# Side-chain changes in a minibinder against a ChrR-like cupin

A single tryptophan, carried on a helix, stood out among the strands and loops of the binding site on a ChrR-like cupin domain-containing protein from Pseudomonadota. The binder was a helical miniprotein of 93 residues. All structures and binding effects were computed rather than measured, and may be mistaken.

Target sequence: MLYQQVDTAVIDGESLPWVPFTPYSDDVLLKYFKLDPIRGEIIVLMKAPKTMQLPKHHHSGTVVVYTLEGQWKYKEHDWVAGPGSVVFETAASCHTPEVVSTDEEGGYVVTLVTVMGDLVFVDENDKVLAIENWKTAMQRYLAYCEQHDIAPRDLTAFN

Starting binder: GEEREEELQEIFEEIMELVEDLMEEDFDDLLYEFIEYQFSHAAALLAFVMQHEVSEEQYEEAREELEDSLEILAYILDGELSNVEDIFEFFFQ

Structure prediction before any mutation:
Amino acid sequence: MLYQQVDTAVIDGESLPWVPFTPYSDDVLLKYFKLDPIRGEIIVLMKAPKTMQLPKHHHSGTVVVYTLEGQWKYKEHDWVAGPGSVVFETAASCHTPEVVSTDEEGGYVVTLVTVMGDLVFVDENDKVLAIENWKTAMQRYLAYCEQHDIAPRDLTAFN
Amino acid sequence: GEEREEELQEIFEEIMELVEDLMEEDFDDLLYEFIEYQFSHAAALLAFVMQHEVSEEQYEEAREELEDSLEILAYILDGELSNVEDIFEFFFQ
Repeated sequence: MLYQQVDTAVIDGESLPWVPFTPYSDDVLLKYFKLDPIRGEIIVLMKAPKTMQLPKHHHSGTVVVYTLEGQWKYKEHDWVAGPGSVVFETAASCHTPEVVSTDEEGGYVVTLVTVMGDLVFVDENDKVLAIENWKTAMQRYLAYCEQHDIAPRDLTAFN
Repeated sequence: GEEREEELQEIFEEIMELVEDLMEEDFDDLLYEFIEYQFSHAAALLAFVMQHEVSEEQYEEAREELEDSLEILAYILDGELSNVEDIFEFFFQ
């Protein structure tokens, strides 16, 4: 049974898998901490190589990004985010992410991301490719766990 | 097109009416958060369909999601779904 009760909790991130961000990328990896169906919230650690290519997307809610490693930006903005920075994304904003640099050759930009609501991925003609949210993230996580014989955690309960 | 947008807008207007009624009820905080997300999700889907060219398949998916939100909210207002556990069971059938 999913999401019985919200309470203060802790989860050990080392016990969670890095899941490829399919179908968009095999090289961008996601570690899901919380998939909240009540608030439509995702809490995720993202690991992106310099070769990252993800579609442009709109979002319905706020996004907060804390950068742990590397330098990244959105093509639409002049600023570059590095370690220790906090990026706040307003509702209804639209962005295309890119990696600027990594600390080491073959390294990653690593970010902790909280997403509220939906993301709508679009192509270069603004046609909708996909809508991403806690549900699509749960499907991706569970499919990965099944494929790799991993016992899934109840990420709706942060457990 | 314009006819498709009008269909979604009509569903969304029904959702708004349900939400207005639901906000007068005495629910716990988690149920209010769920109702609020259903509303914001529906509004986001409508806004994206109105602002972007979508395929027939993408339109039908958006319409189904709005209809699902409408149904869930109606069940909550009628007392059929009164807590988040029941909503999860319905939502994950």

Each variant introduced swaps into the running best, which changed only when a variant improved on it.

## 1. Tyr37→Gln + Phe88→Trp

In the binder's second helix, Tyr37 lay against target Ile38, Arg39, Gly40 and Trp134 and hydrogen-bonded to Asp118. Phe88, in its fourth, met target Leu2, Tyr3, Pro37 and Ile38. Once both swaps were introduced, predicted binding weakened. No reliable pose emerged; losing the tyrosine ring or crowding in a tryptophan could have been responsible.

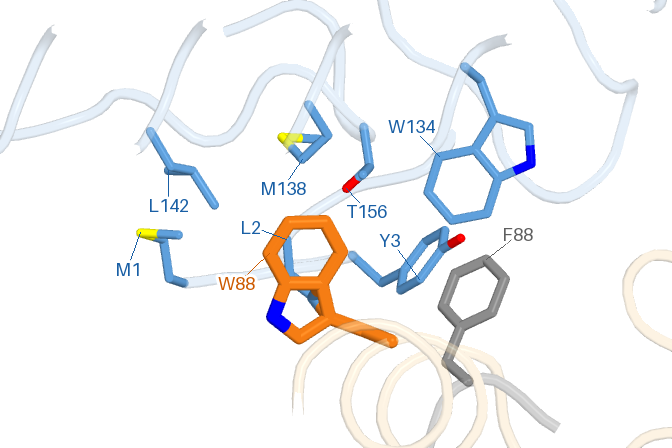
Phe88→Trp near target Leu2, Tyr3 and Trp134, with the old side chain gray, the new one orange and target residues blue. The close-ups each come from a single predicted structure, whose polar contacts are dashed; some don't hold up in repeat predictions, and the text doesn't count them.

## 2. Phe88→Leu

Binder Phe88 covered the hydrophobic patch around target Pro37. Leucine there left computed binding level with the running best. It retained target Tyr3 and Pro37, suggesting that an aromatic ring was dispensable.

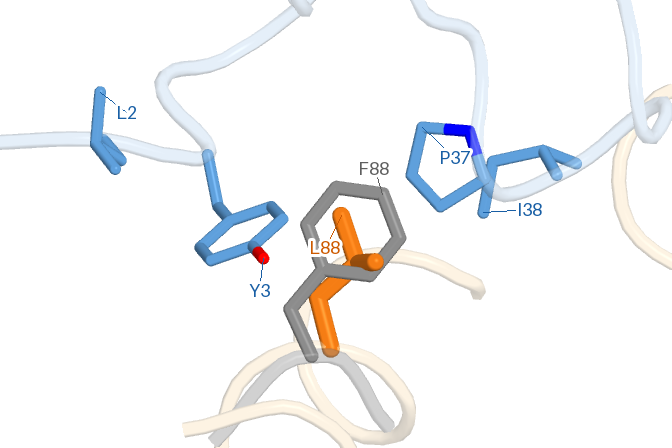
Phe88→Leu beside target Leu2, Tyr3, Pro37 and Ile38.

## 3. Glu33→Trp + Glu85→Leu

Binder Glu33, in helix 2, formed a salt bridge with target Arg39, while Glu85, in helix 4, grazed target Tyr3, Gln4 and Gln5. The variant's predicted affinity came out far behind. Without a dependable pose, the cause could not be assigned to either swap.

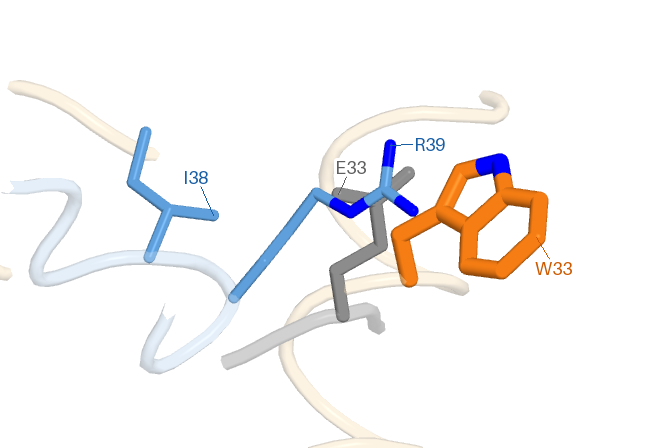
Glu33→Trp beside target Ile38 and Arg39.

## 4. Glu33→Ala + His52→Phe + Glu61→Gln

Binder Glu33 paired with target Arg39, and Glu61 had no steady partner. The binder's loop residue His52 hydrogen-bonded to target His58 and the Asp126 backbone. With these swaps, the binder became tighter in the prediction, giving a new running best.

Phe52 contacted target His58, Val120, Val122, Asp126 and Val128, while binder Phe48 exchanged target His58 for Asp118, Leu119 and Ile131. Burying a nonpolar ring among valines plausibly outweighed the lost polar bonds, although no swap was isolated.

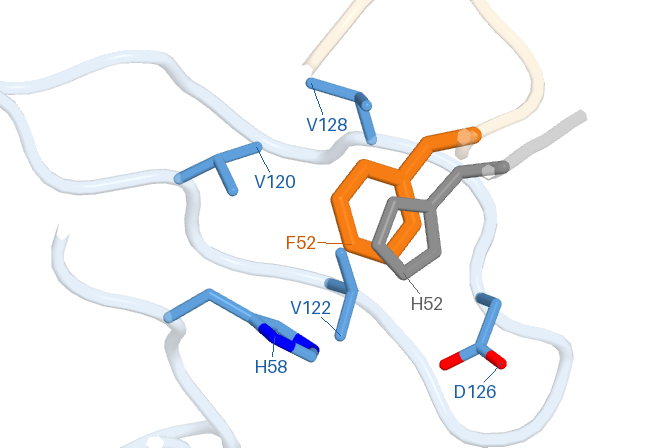
His52→Phe among target His58, Val120, Val122, Asp126 and Val128.

## 5. Ala33→Leu + Phe88→Ile

Binder Ala33 only brushed target Ile38 and Arg39, whereas Phe88 rested on target Tyr3, Pro37 and Ile38. The pair left modelled binding flat. Leu33 leaned on target Arg39 while Ile88 made only glancing contacts, so a gain may have offset a loss.

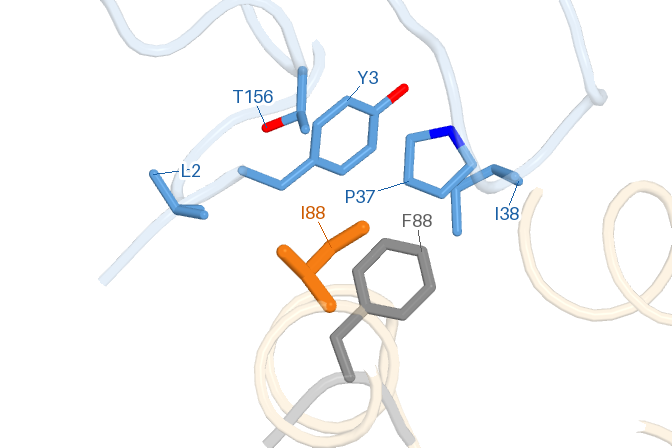
Phe88→Ile near target Leu2, Pro37, Ile38 and Thr156.

## 6. Leu30→Asp

Binder Leu30, in helix 2, lay against target Ile38. The aspartate variant's predicted affinity came out ahead, making it the running best. Asp30 kept that contact and added a salt bridge to target Arg39, probably replacing the charge pairing surrendered at position 33.

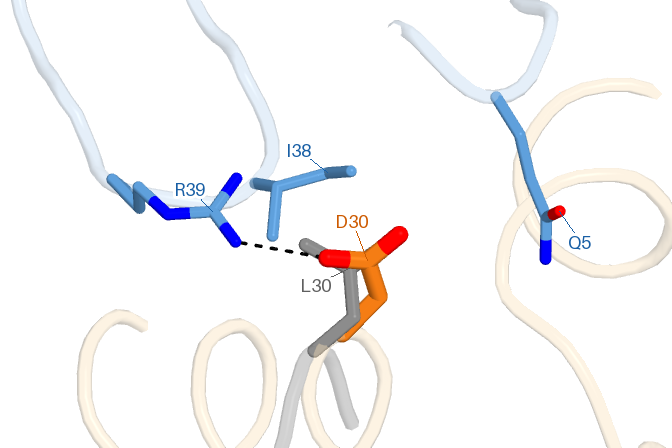
Leu30→Asp beside target Ile38 and Arg39.

## 7. Phe52→Ile + Glu85→Arg

Binder Phe52 sat among the target's valines, and Glu85 skimmed target Tyr3 and Gln5. Once both were replaced, predicted binding became far weaker. No credible pose remained. Isoleucine may have failed to fill the ring's space, although this variant could not separate the swaps.

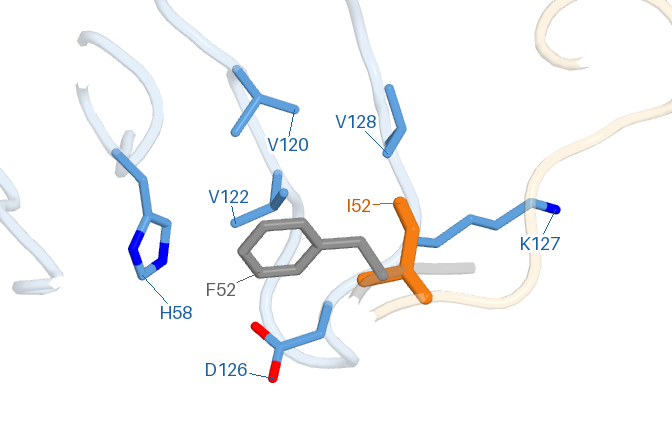
Phe52→Ile, laid onto the earlier pose, near target His58, Val120, Val122 and Val128.

## 8. Leu45→Val + Glu85→Leu

Binder Leu45, in helix 2, touched target Ile131; Glu85 lay at the fringe, by target Tyr3 and Gln5. These swaps sent computed binding sharply down. Leu85 settled on target Tyr3, but Val45 had no steady contact, perhaps being too short. Leu85 also remained suspect, since both variants containing it fared badly.

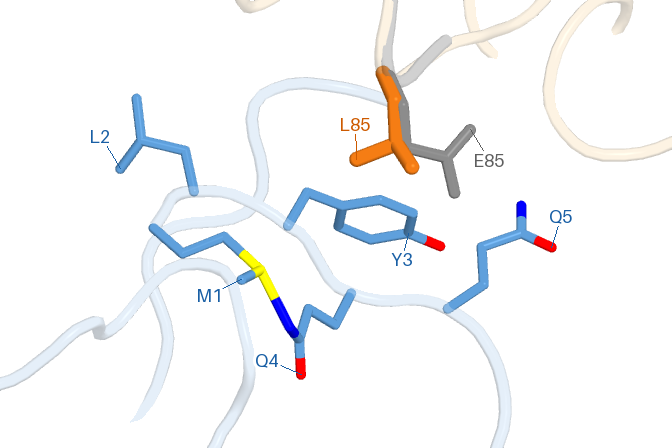
Glu85→Leu beside target Tyr3, Gln4 and Gln5.

## 9. Ala44→Asn + Val84→Pro + Glu89→Gln

Binder Ala44 lightly met target Ser60 and Asp118, Val84 rested on target Tyr3 and Ile38, and Glu89 had no steady partner. Predicted affinity fell far behind the running best. The pose shifted: Asn44 pressed on target Ser60, Pro84 lost target Ile38, and binder Phe48 left target Asp118, Leu119 and Ile131. Proline may have distorted helix 4, or asparagine crowded the interface.

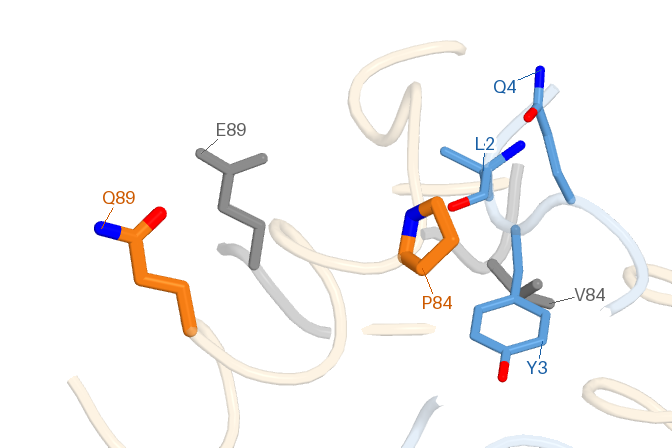
Val84→Pro + Glu89→Gln near target Leu2, Tyr3 and Gln4, with the old binder laid onto the new pose.

## 10. Asp30→Val + His41→Asp + Leu45→Glu

Along binder helix 2, Asp30 paired with target Arg39, His41 hydrogen-bonded to target Asp118, and Leu45 met target Ile131. Once these swaps were introduced, the binder was predicted to be much weaker. No trustworthy pose resulted. Each was plausibly costly, by removing a salt bridge, opposing like charges or putting charge against a hydrophobic residue.

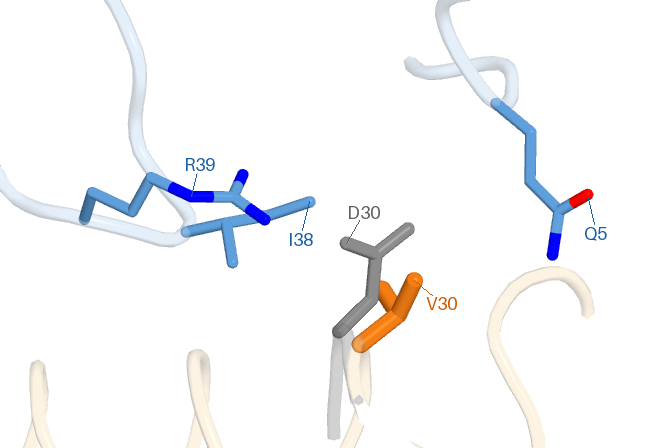
Asp30→Val, laid onto the earlier pose, near target Ile38 and Arg39.

## 11. His41→Asp + Phe88→Leu

Binder His41 bonded to target Asp118, and Phe88 contacted target Tyr3 and Pro37. The pair brought modelled binding down. Leu88 kept both contacts, but Asp41 sat close to target Asp118 and the pose shifted. Since Leu88 alone had been tolerated earlier, repulsion between the carboxylates was the likelier cause.

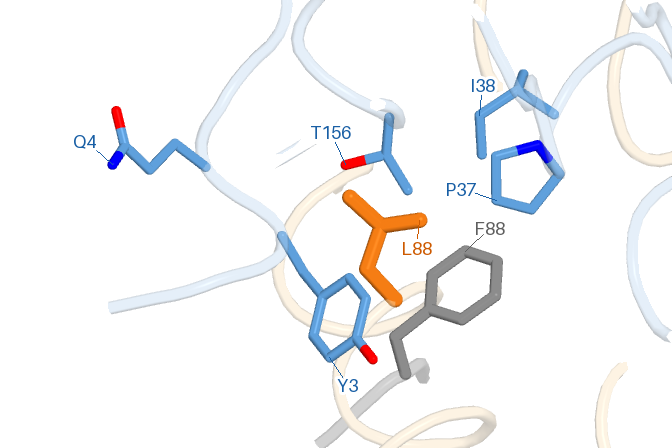
Phe88→Leu near target Tyr3, Pro37 and Ile38.

## 12. Glu89→Lys + Phe92→Tyr

In binder helix 4, Glu89 had no lasting contact and Phe92 just reached target Lys135. The variant's expected affinity came out ahead, and it became the running best. Tyr92 lay against target Tyr3 and Trp134, while Lys89 found no steady partner. Aromatic packing was a plausible explanation, though the charge reversal could have contributed.

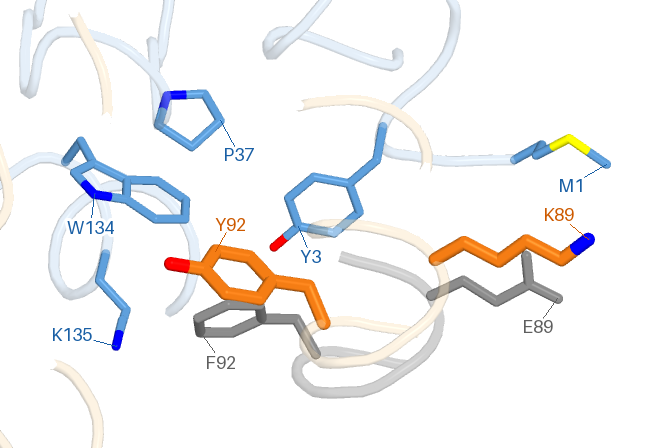
Glu89→Lys + Phe92→Tyr near target Tyr3, Trp134 and Lys135.

## 13. Gln58→Ile

Binder Gln58, in helix 3, touched target Val128 and hydrogen-bonded to its backbone. With isoleucine, the binder was predicted to be neither tighter nor weaker. Ile58 contacted target Val128 and Ile131, apparently trading the hydrogen bond for comparable nonpolar contact.

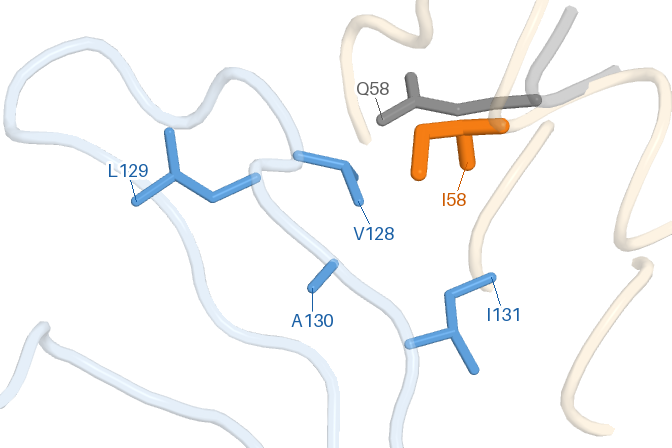
Gln58→Ile beside target Val128 and Ile131.

## 14. Val54→Ile

Val54, in the binder's loop, rested on target Val128. Isoleucine left computed binding flat. It only grazed that valine, so the extra carbon seemed to offer nothing.

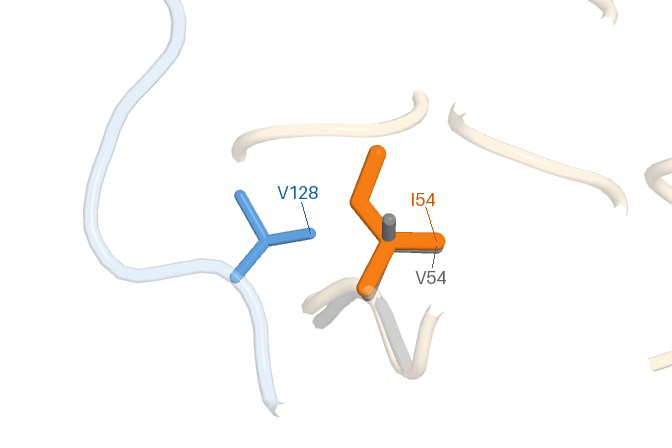
Val54→Ile beside target Val128.

## 15. Gln58→Ile + Glu85→Arg

Binder Gln58 bonded to the target Val128 backbone, and Glu85 brushed target Gln5. Predicted affinity came out ahead of the running best, and both swaps were kept.

Ile58 again met target Val128 and Ile131, and binder Tyr92 gained target Lys135. Because Ile58 alone had been neutral, Arg85 appeared to supply the gain, at least in this pairing. Its faint contacts with target Tyr3, Gln4 and Gln5 did not explain why. Its acceptance also pointed to Ile52 as the problem in variant 7.

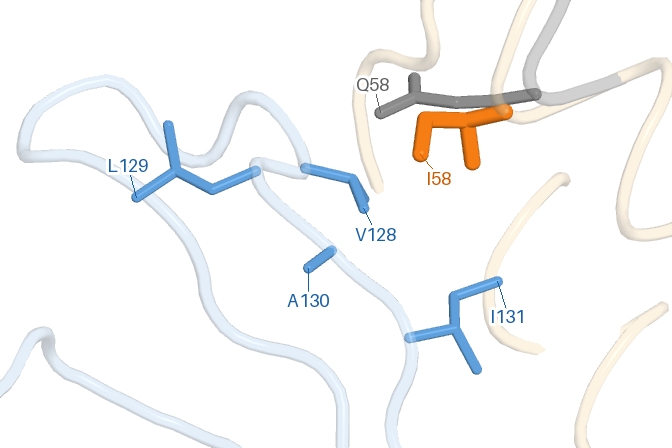
Gln58→Ile beside target Val128 and Ile131.

## 16. Ala44→Tyr + Glu53→Ile

Binder Ala44 skimmed target Ser60 and Asp118. Loop residue Glu53 lay against target Lys127 and made backbone hydrogen bonds with target Asp126 and Val128. Once both swaps were introduced, predicted binding weakened.

Tyr44 reached target Ser60, Asp118 and Val120, but binder Phe52 lost target Val120 and Val122. Ile53 retained only the Val128 bond. The tyrosine may have displaced its neighbours, or isoleucine loosened the loop.

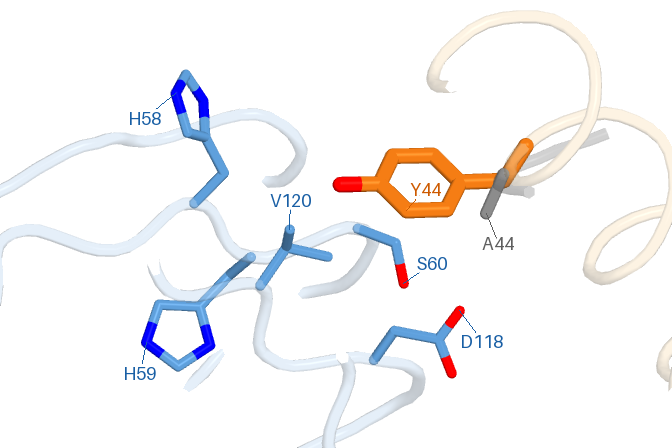
Ala44→Tyr near target Ser60, Asp118 and Val120.

## 17. Glu13→Asp + Ser55→Asp

Neither binder Glu13, in helix 1, nor loop residue Ser55 steadily touched the target. The pair left modelled binding unchanged. Asp13 stayed clear and Asp55 only grazed target Lys127, probably too lightly to matter.

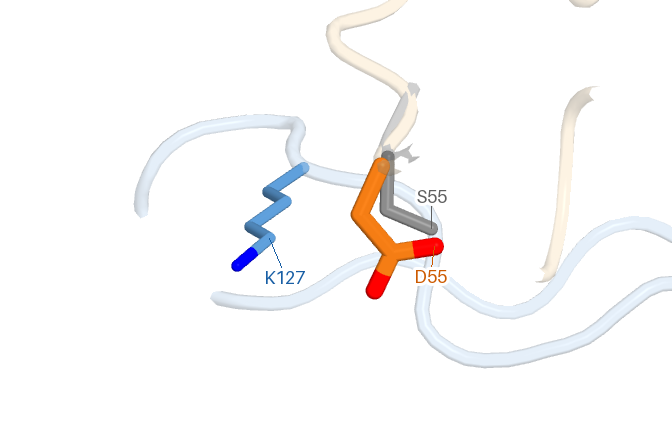
Ser55→Asp near target Lys127.

## The resulting design and the target's preferences

Variant 15 was the best overall, with a confidently modelled interface and far better predicted binding than the start. It carried Leu30→Asp + Glu33→Ala + His52→Phe + Gln58→Ile + Glu61→Gln + Glu85→Arg + Glu89→Lys + Phe92→Tyr.

Final binder: GEEREEELQEIFEEIMELVEDLMEEDFDDDLYAFIEYQFSHAAALLAFVMQFEVSEEIYEQAREELEDSLEILAYILDGELSNVRDIFKFFYQ

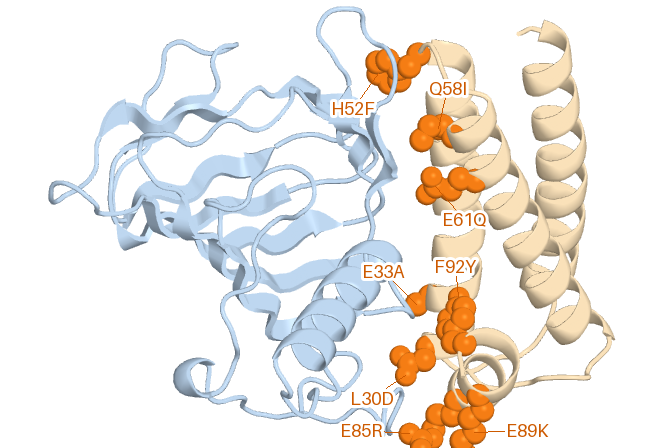
The final complex, with the target pale blue, the binder pale orange and side chains that differ from the start as orange spheres.

The predictions favored nonpolar cover over two target regions. Around target Val120, Val128 and Ile131, this came from binder Leu45, Phe48, Phe52, Val54 and Ile58, with Glu53 bonding through its backbone. Around target Tyr3, Pro37, Ile38 and Trp134, it came from binder Phe34, Tyr37, Val84, Phe88 and Tyr92, with leucine tolerated at 88.

They also favored an acid at binder position 30 facing target Arg39, a hydrogen-bonding histidine at 41 facing target Asp118, and, for less clear reasons, arginine at 85. The changes to avoid, all inferred from combined swaps, were an acid at 41, larger residues at 44, a shorter or charged residue at 45, loss of the ring at 37 or 52, tryptophan at 33 or 88, isoleucine at 53, proline at 84 and leucine at 85.